The target is a DUF4136 domain-containing protein from Rhodanobacteraceae. Its binding site spans several β-strands, a helix and nearby loops.

Target sequence: MSLFRYAAPLGALLLAACSTFSVSNQWKDPSWPGPPASNVLVLGVTKSDTYRHVFEDTFVQQLQGAGVQAEQSYSQIPAGSNSEKLGDVIKSTGAQVILTTRVQRVEQKLNVTPSGPAWGGFYGWYGGAWASTPDVTQYDQVTLETTVWDAKSQKVIWSVTTEGVGTSNIPQATQDLAKTIIPKLKSDGIIR

Starting binder, a 63-residue miniprotein: DDDDAEPPTAWDLLWRLYEGDYDGDDDDREYAALLYSYFKRNGSPNDPAAQYYLQYFYDDDDQ

The two are predicted to dock like this:
């Protein structure tokens, strides 16, 4: 009857998922045969050990809440490790895919809005340009690249770039990122 | 150059990401070049992953 005309509204519902990250680029290896992974090793890339631990813990919790087995890499990779040890960890955890997220880009942006009461009188002449200057706030636009490696073929099979506003609230930012990434991983057939 | 050494494995490249902290614009082309070279060498002809990382070499400024 008119079932075909309702498909477009379902796409709009996905946009209403209230994510603070938006997808700006996406790719999947069209030749990758699957099957969707049920065991994920999460590898956060950051210079801060504290942020890595928070990121990996939070993302693992989000994956586990979505019914996917996941493990943090930081608990398996001791100080002084190397690429051979990483390979051993991938084998011993039974990870079918490795999910890694890195900061690809940080751009300082200016939010220019009309603001402030106009100043009159003496201060208006010296500070007049400043008093009538629009409010300028500086914020960071952060671009994150989330990439999935297939452990069996040892190839990158999926990559998505997301943009959001930088924050020091890493647990919340990671939850928000996961709310964007995990449904896409499922719909793209990367995870179960 | 280091072409005489054994080529890096997939886990060498992933380890460099984990250790080397490729987290900024200046590193994107370097990281993509490493991945492109790996997938070109180890993938199928016109490997989809190699083709994907080629896009990091094309810039709006290079038209």
């Amino acid at each position: 009857m008119s079932l075909f005309r309702y498909a477009a509204p379902l796409g709009a519902l996905l946009l209403a998922a209230c994510s603070t990250f938006s997808v700006s680029n996406q790719w999947k290896d069209p030749s990758w045969p699957g099957p969707p992974a049920s065991n994920v090793l999460v590898l956060g890339v950051t210079k801060s050990d504290t942020y890595r631990h928070v990121f990996e813990d939070t993302f693992v919790q989000q994956l586990q809440g979505a019914g996917v087995q996941a493990e943090q890499s930081y608990s398996q990779i001791p100080a002084g490790s190397n690429s051979e040890k990483l390979g051993d960890v991938i084998k011993s955890t039974g990870a079918q895919v490795i999910l890694t997220t890195r900061v690809q880009r940080v751009e300082q942006k200016l939010n220019v809005t009309p603001s402030g009461p106009a100043w009159g009188g003496f201060y208006g002449w010296y500070g007049g340009a400043w008093a009538s200057t629009p409010d300028v706030t500086q914020y960071d636009q952060v671009t994150l690249e989330t990439t999935v490696w297939d452990a069996k073929s040892q190839k990158v099979i999926w990559s998505v770039t997301t943009e959001g506003v930088g924050t020091s609230n890493i647990p919340q930012a990671t939850q928000d990122l996961a709310k964007t990434i995990i449904p896409k991983l499922k719909s793209d057939g990367i995870i179960r | 150059d280091d072409d005489d050494a054994e080529p890096p494995t997939a886990w060498d490249l992933l380890w460099r990401l984990y250790e080397g902290d490729y987290d900024g614009d200046d590193d994107d082309r370097e990281y993509a070049a490493l991945l492109y070279s790996y997938f070109k060498r180890n993938g199928s002809p016109n490997d989809p992953a190699a083709q994907y990382y080629l896009q990091y070499f094309y810039d709006d400024d290079d038209q």

Binder helix 1 lies against hydrophobic target residues including L43, L86 and W149. The following loop runs beside target R102 and V103, while helices 2 and 3 extend the interface to target K155 and W27. All structures and outcomes here are computed predictions, not measurements.

## Design 1: Y18V, D28N, Y52H

Swapping Y18V, D28N and Y52H, one in each helix, is predicted to improve binding over the start. The smaller V18 keeps target L43, trades R52 for G44 and hydrogen bonds through its backbone to T46, suggesting a closer approach. N28 replaces a salt bridge to target R102 with hydrogen bonds to R102 and the Q104 backbone. H52 keeps target W27 but loses S159. No swap can be credited alone, and all three enter the running best.

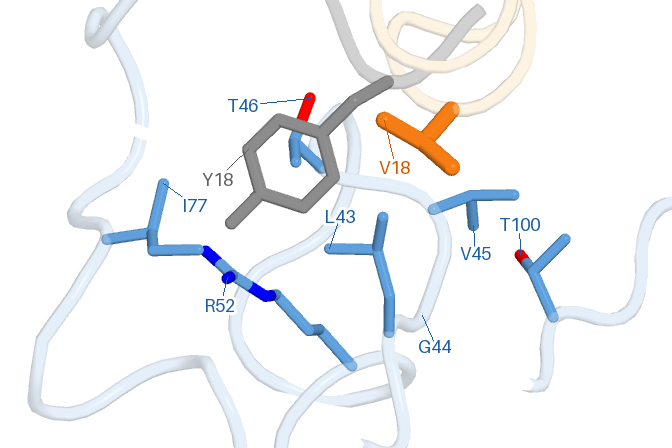
Y18V near target L43, G44, T46 and R52, with the old side chain gray, the new one orange and target residues blue. The close-ups each come from a single predicted structure, whose polar contacts are dashed; the description keeps to bonds found in a majority of the models.

## Design 2: W11Y, D12Y

The helix 1 pair W11Y and D12Y is strongly disfavored by the calculation. In the running best, W11 nestles among target I90, I98 and W149, and D12 hydrogen bonds to target S83. The variant cannot be placed reliably. Tyrosine may underfill the first site or crowd the second.

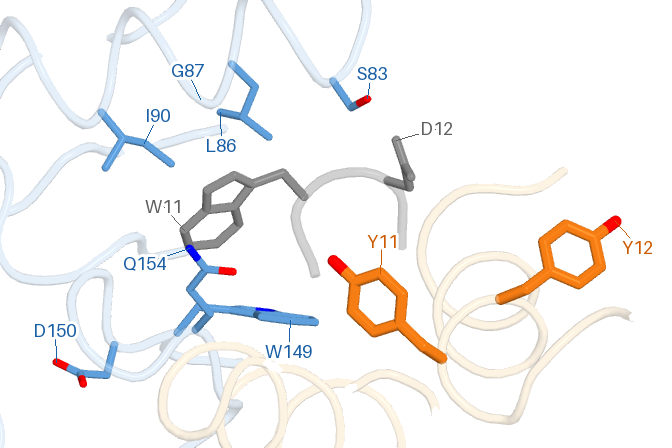
W11Y and D12Y beside target S83, I90 and W149.

## Design 3: E19D

E19D, in helix 1, is predicted to be tolerated, with little change. Glutamate only grazes target T46, whereas the shorter aspartate hydrogen bonds to it. That bond may merely replace one to water, and the swap is not kept.

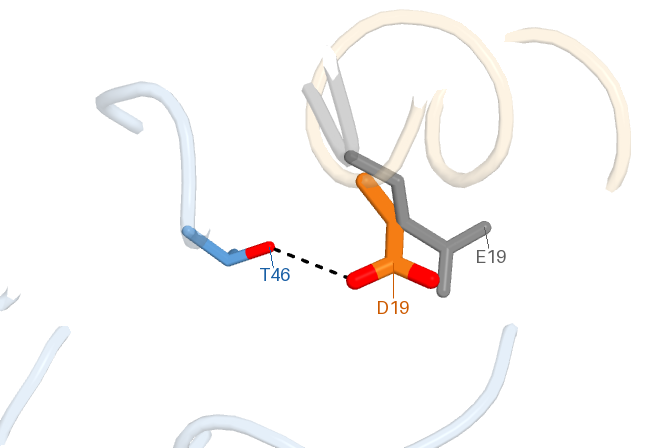
E19D next to target T46.

## Design 4: L14Q, P48M, A49V

With L14Q in helix 1 and P48M and A49V in helix 3, the modelled interaction gets much weaker. Beforehand, L14 contacts target L43, L86, I98 and W149, P48 meets target D29 and P30, and A49 touches target W27. No dependable structure emerges. Burying a polar amide at position 14 could be costly, but either other swap could also be responsible.

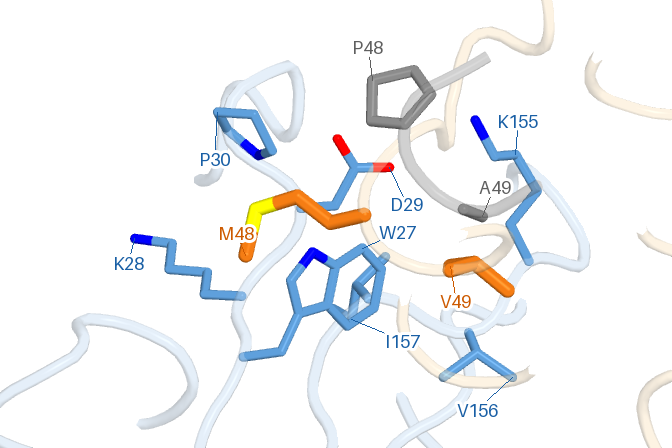
P48M and A49V with target W27, D29 and P30.

## Design 5: L17D

L17D, in helix 1, is predicted to impair binding. Aspartate retains leucine's contact with target R102 and adds V45, but forms no salt bridge. Binder V18 and Y22 each lose a backbone hydrogen bond, to target T46 and R102 respectively, so a poorly compensated charge may be disturbing its neighbors.

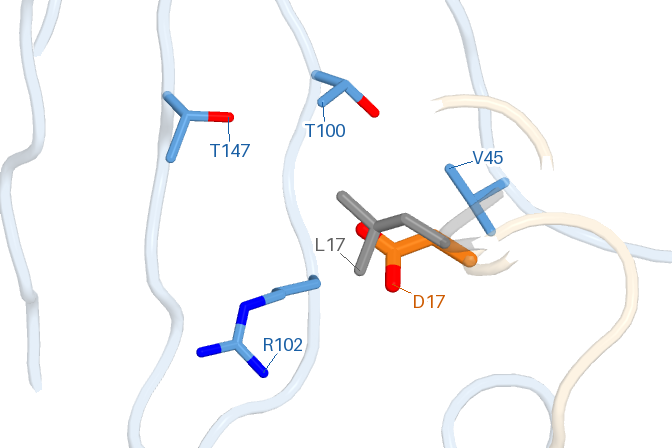
L17D near target V45, T100 and R102.

## Design 6: P48K

On its own, P48K in helix 3 is predicted to be highly damaging. Proline rests against target D29 and P30. Lysine could in principle pair with that aspartate, yet the complex has no trustworthy arrangement. The rigid proline ring may be needed to fit this loop or to shape the start of its own helix.

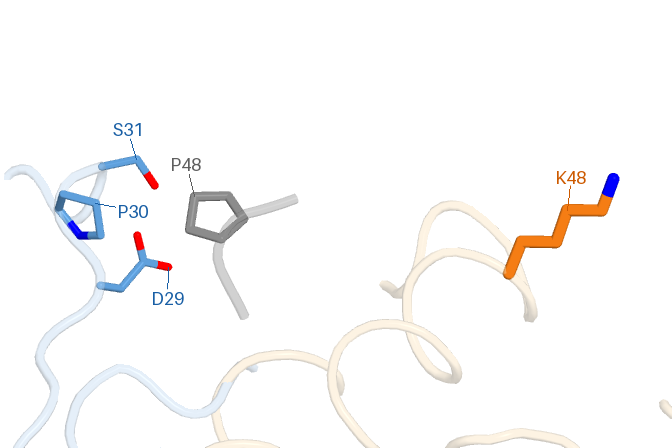
P48K beside target D29, P30 and S31.

## Design 7: A10I, Y22M, G24M

Combining A10I in helix 1 with Y22M and G24M in the following loop is predicted to impair binding severely. In the running best, A10 sits against target W149 and Q154, Y22 makes a backbone hydrogen bond to target R102, and G24 brushes target Q104. Crowding where alanine or glycine stood is plausible, though the variant's placement is too uncertain to tell.

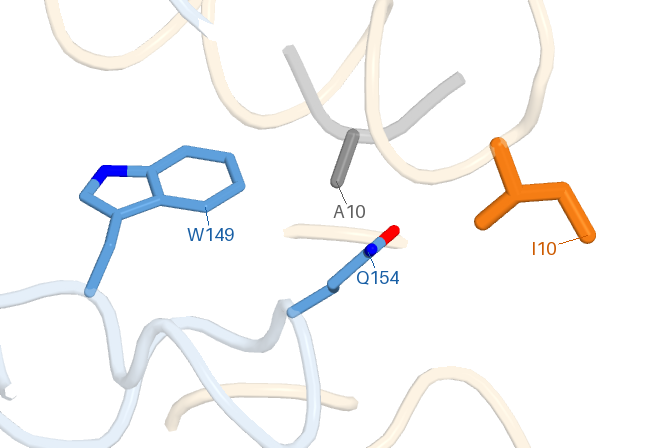
A10I with target W149 and Q154.

## Design 8: L14V, V18D

L14V and V18D, both in helix 1, make the modelled interaction far weaker. Both original side chains touch target L43, and the variant has no reliable binding mode. Valine may reach the hydrophobic patch less well than leucine, while aspartate would bring a charge to its edge.

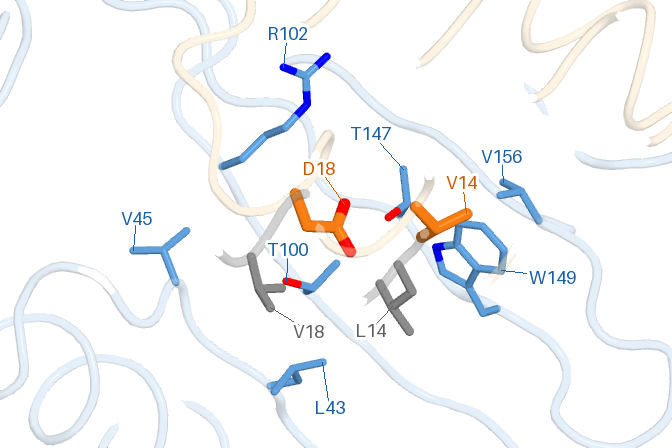
L14V and V18D near target L43, V45 and W149.

## Design 9: W15Q

The helix 1 swap W15Q is disfavored by the calculation. Tryptophan spreads over target T46, I77, S81, N82, S83 and L86 and hydrogen bonds to the S81 backbone. Glutamine offers only a hydrogen bond to the target S83 backbone. The binder shifts and its D12 lets go of target S83, suggesting that the broad ring helps position the helix.

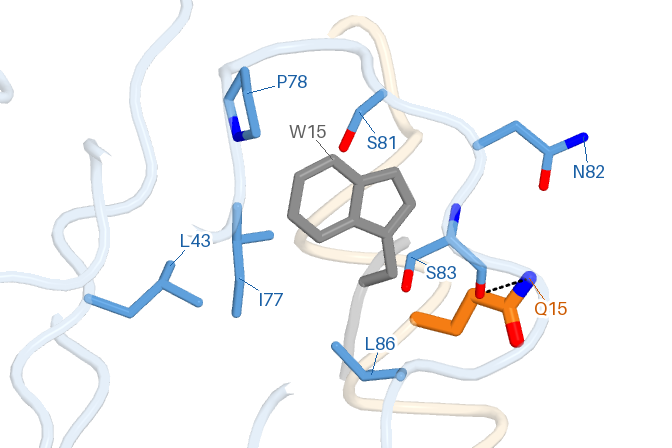
W15Q among target I77, S81, S83 and L86.

## Design 10: G24H, D47S

The modelled interaction gets weaker with the loop swaps G24H and D47S. Glycine's light touch on target Q104 and aspartate's salt bridge to target K155 disappear, and neither replacement finds a steady partner. Binder L35 and Y53 also lose contact with target W149 and V156, respectively. The missing charge pair, an altered loop shape or both may explain the result.

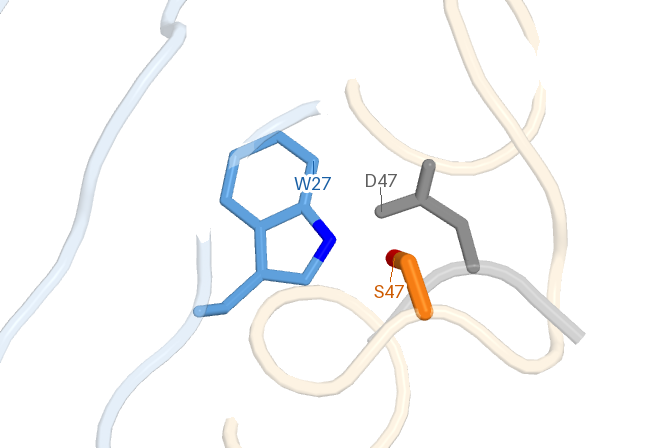
D47S shown with target W27.

## Design 11: D23V

D23V, in the loop after helix 1, is predicted to be advantageous. Aspartate hardly reaches target V103 and Q104, whereas valine lies against V103 and R105. Binder G24 also gains a backbone-to-backbone hydrogen bond with target Q104. Valine prefers extended conformations, which may help the loop align with this strand. The design becomes the running best.

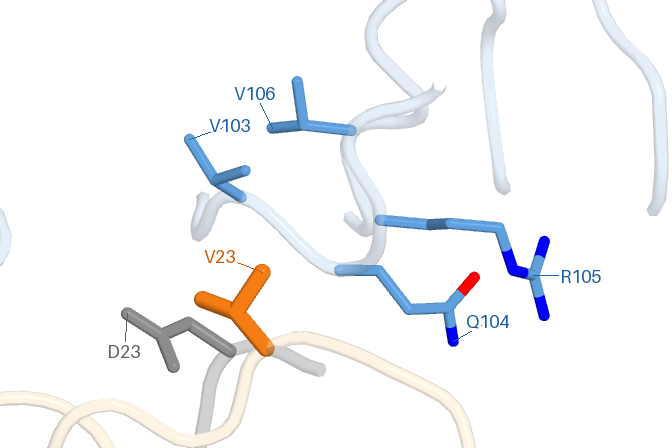
D23V alongside target V103, Q104 and R105.

## Design 12: L14Y, G24E

Together, L14Y in helix 1 and G24E in the loop are predicted to be very damaging. They replace the leucine facing target L43, L86 and W149 and the glycine now paired with target Q104. Without a credible structure, it remains an inference that tyrosine is too bulky or that the loop needs glycine's flexibility.

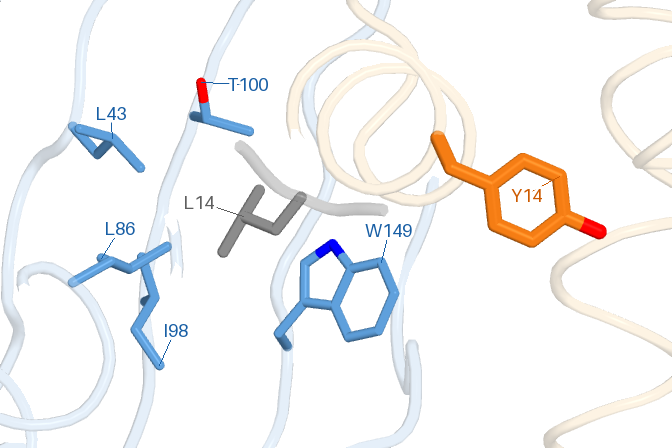
L14Y among target L43, L86 and W149.

## Design 13: L14W, W15Q

The calculation strongly disfavors L14W with W15Q in helix 1. W14 keeps target L43 and W149 and reaches V45 and T100, but loses L86. Q15 only skims target S81 to S83, which tryptophan had covered. Binder W11 also loses target W149 and A151. A large ring at position 14 apparently cannot make up for removing the one at 15.

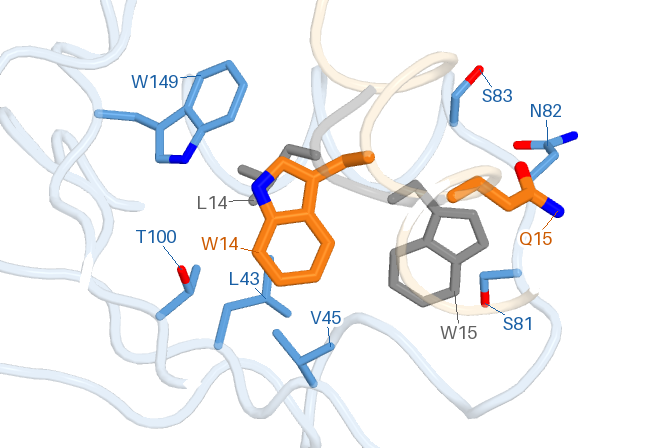
L14W and W15Q with target L43, S83, T100 and W149.

## Design 14: N42R, A49T

With N42R in helix 2 and A49T in helix 3, the modelled interaction gets stronger. Asparagine has no lasting target contact, but the longer arginine hydrogen bonds to the backbone of target S153 and Q154. Where alanine touched target W27, threonine contacts V156 and hydrogen bonds to its backbone, while binder F39 loses that same partner. Both swaps plausibly satisfy exposed backbone groups, and they join the running best as a pair.

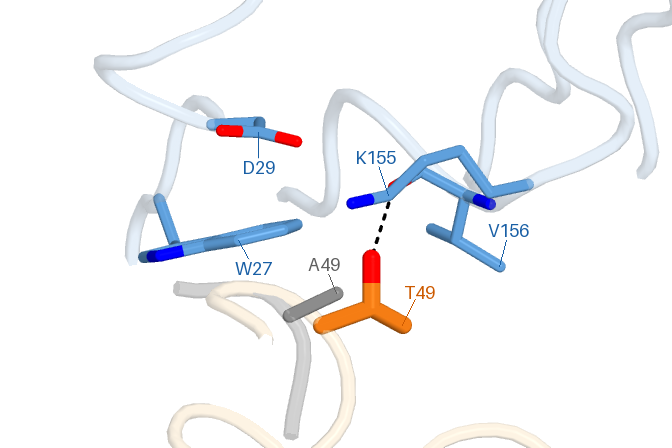
A49T near target W27, K155 and V156.

## Design 15: W15Q

Applied to the updated running best, W15Q is predicted to impair binding greatly. Glutamine now hydrogen bonds to the backbone of target S81 and S83, but lacks tryptophan's contacts with I77 and L86. Again the binder shifts and its D12 loses the hydrogen bond to target S83. Polar contacts seem a poor substitute for the ring's nonpolar surface.

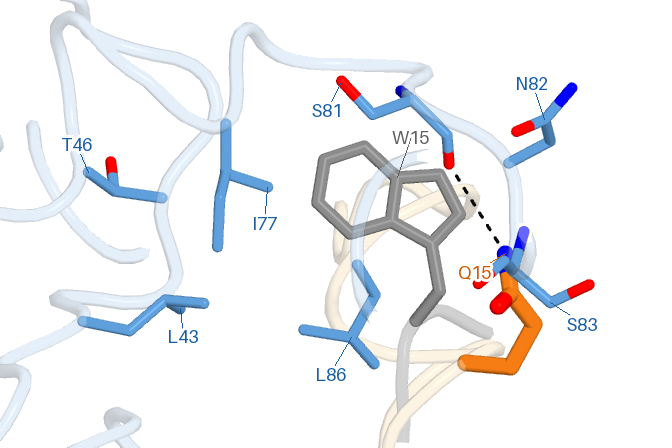
W15Q beside target I77, S81, S83 and L86.

## Design 16: E19Q

E19Q, in helix 1, leaves the modelled interaction about the same. Both side chains make only glancing contact with target T46 and K47, so charge here appears unimportant. Binder W11 gains a contact with target L86 and binder V18 a backbone hydrogen bond with target T46, without evident benefit. The swap is not kept.

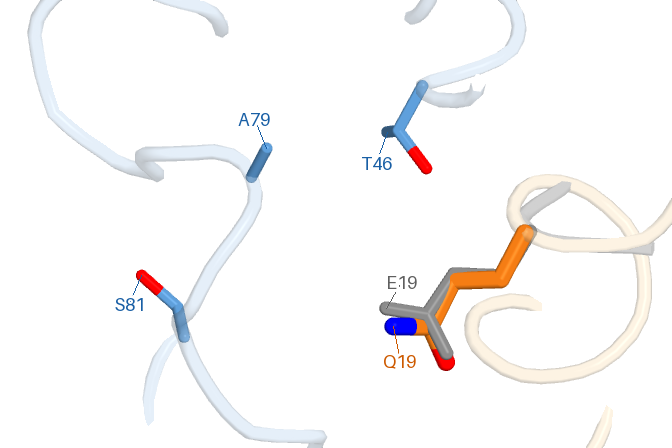
E19Q near target T46, A79 and S81.

## What the target favors

The overall best is design 14, carrying Y18V, D23V, D28N, N42R, A49T and Y52H. It is predicted to bind far better than the start, with a confidently modelled interface.

Final binder sequence: DDDDAEPPTAWDLLWRLVEGDYVGDDDNREYAALLYSYFKRRGSPNDPTAQHYLQYFYDDDDQ

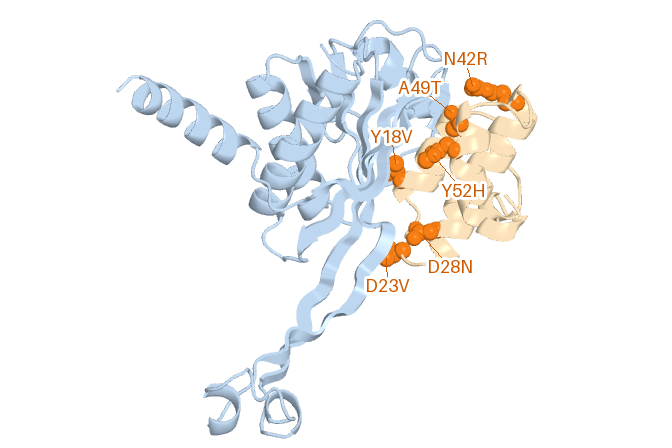
The final complex, with the target pale blue, the binder pale orange and side chains that differ from the start as orange spheres.

The predictions favor a hydrophobic face on binder helix 1, with W11, L14, W15 and V18 covering the patch around target L43, L86 and W149. The evidence is clearest for tryptophan at 15. Every replacement of W11 or L14 fares badly, but always alongside other swaps. Binder position 19 accepts glutamate, aspartate or glutamine.

Around this core, the calculation prefers valine to aspartate at binder position 23, next to a glycine that pairs with target Q104, and proline to lysine at binder position 48. It also favors designs in which binder N28, R42 and T49 hydrogen bond to the target backbone, although none is tested alone.

The swaps to avoid are W15Q, L17D and P48K. Less certainly, the predictions also argue against enlarging binder A10 or G24, placing a charge at 18, or removing the aspartates at 12 and 47 that engage target S83 and K155.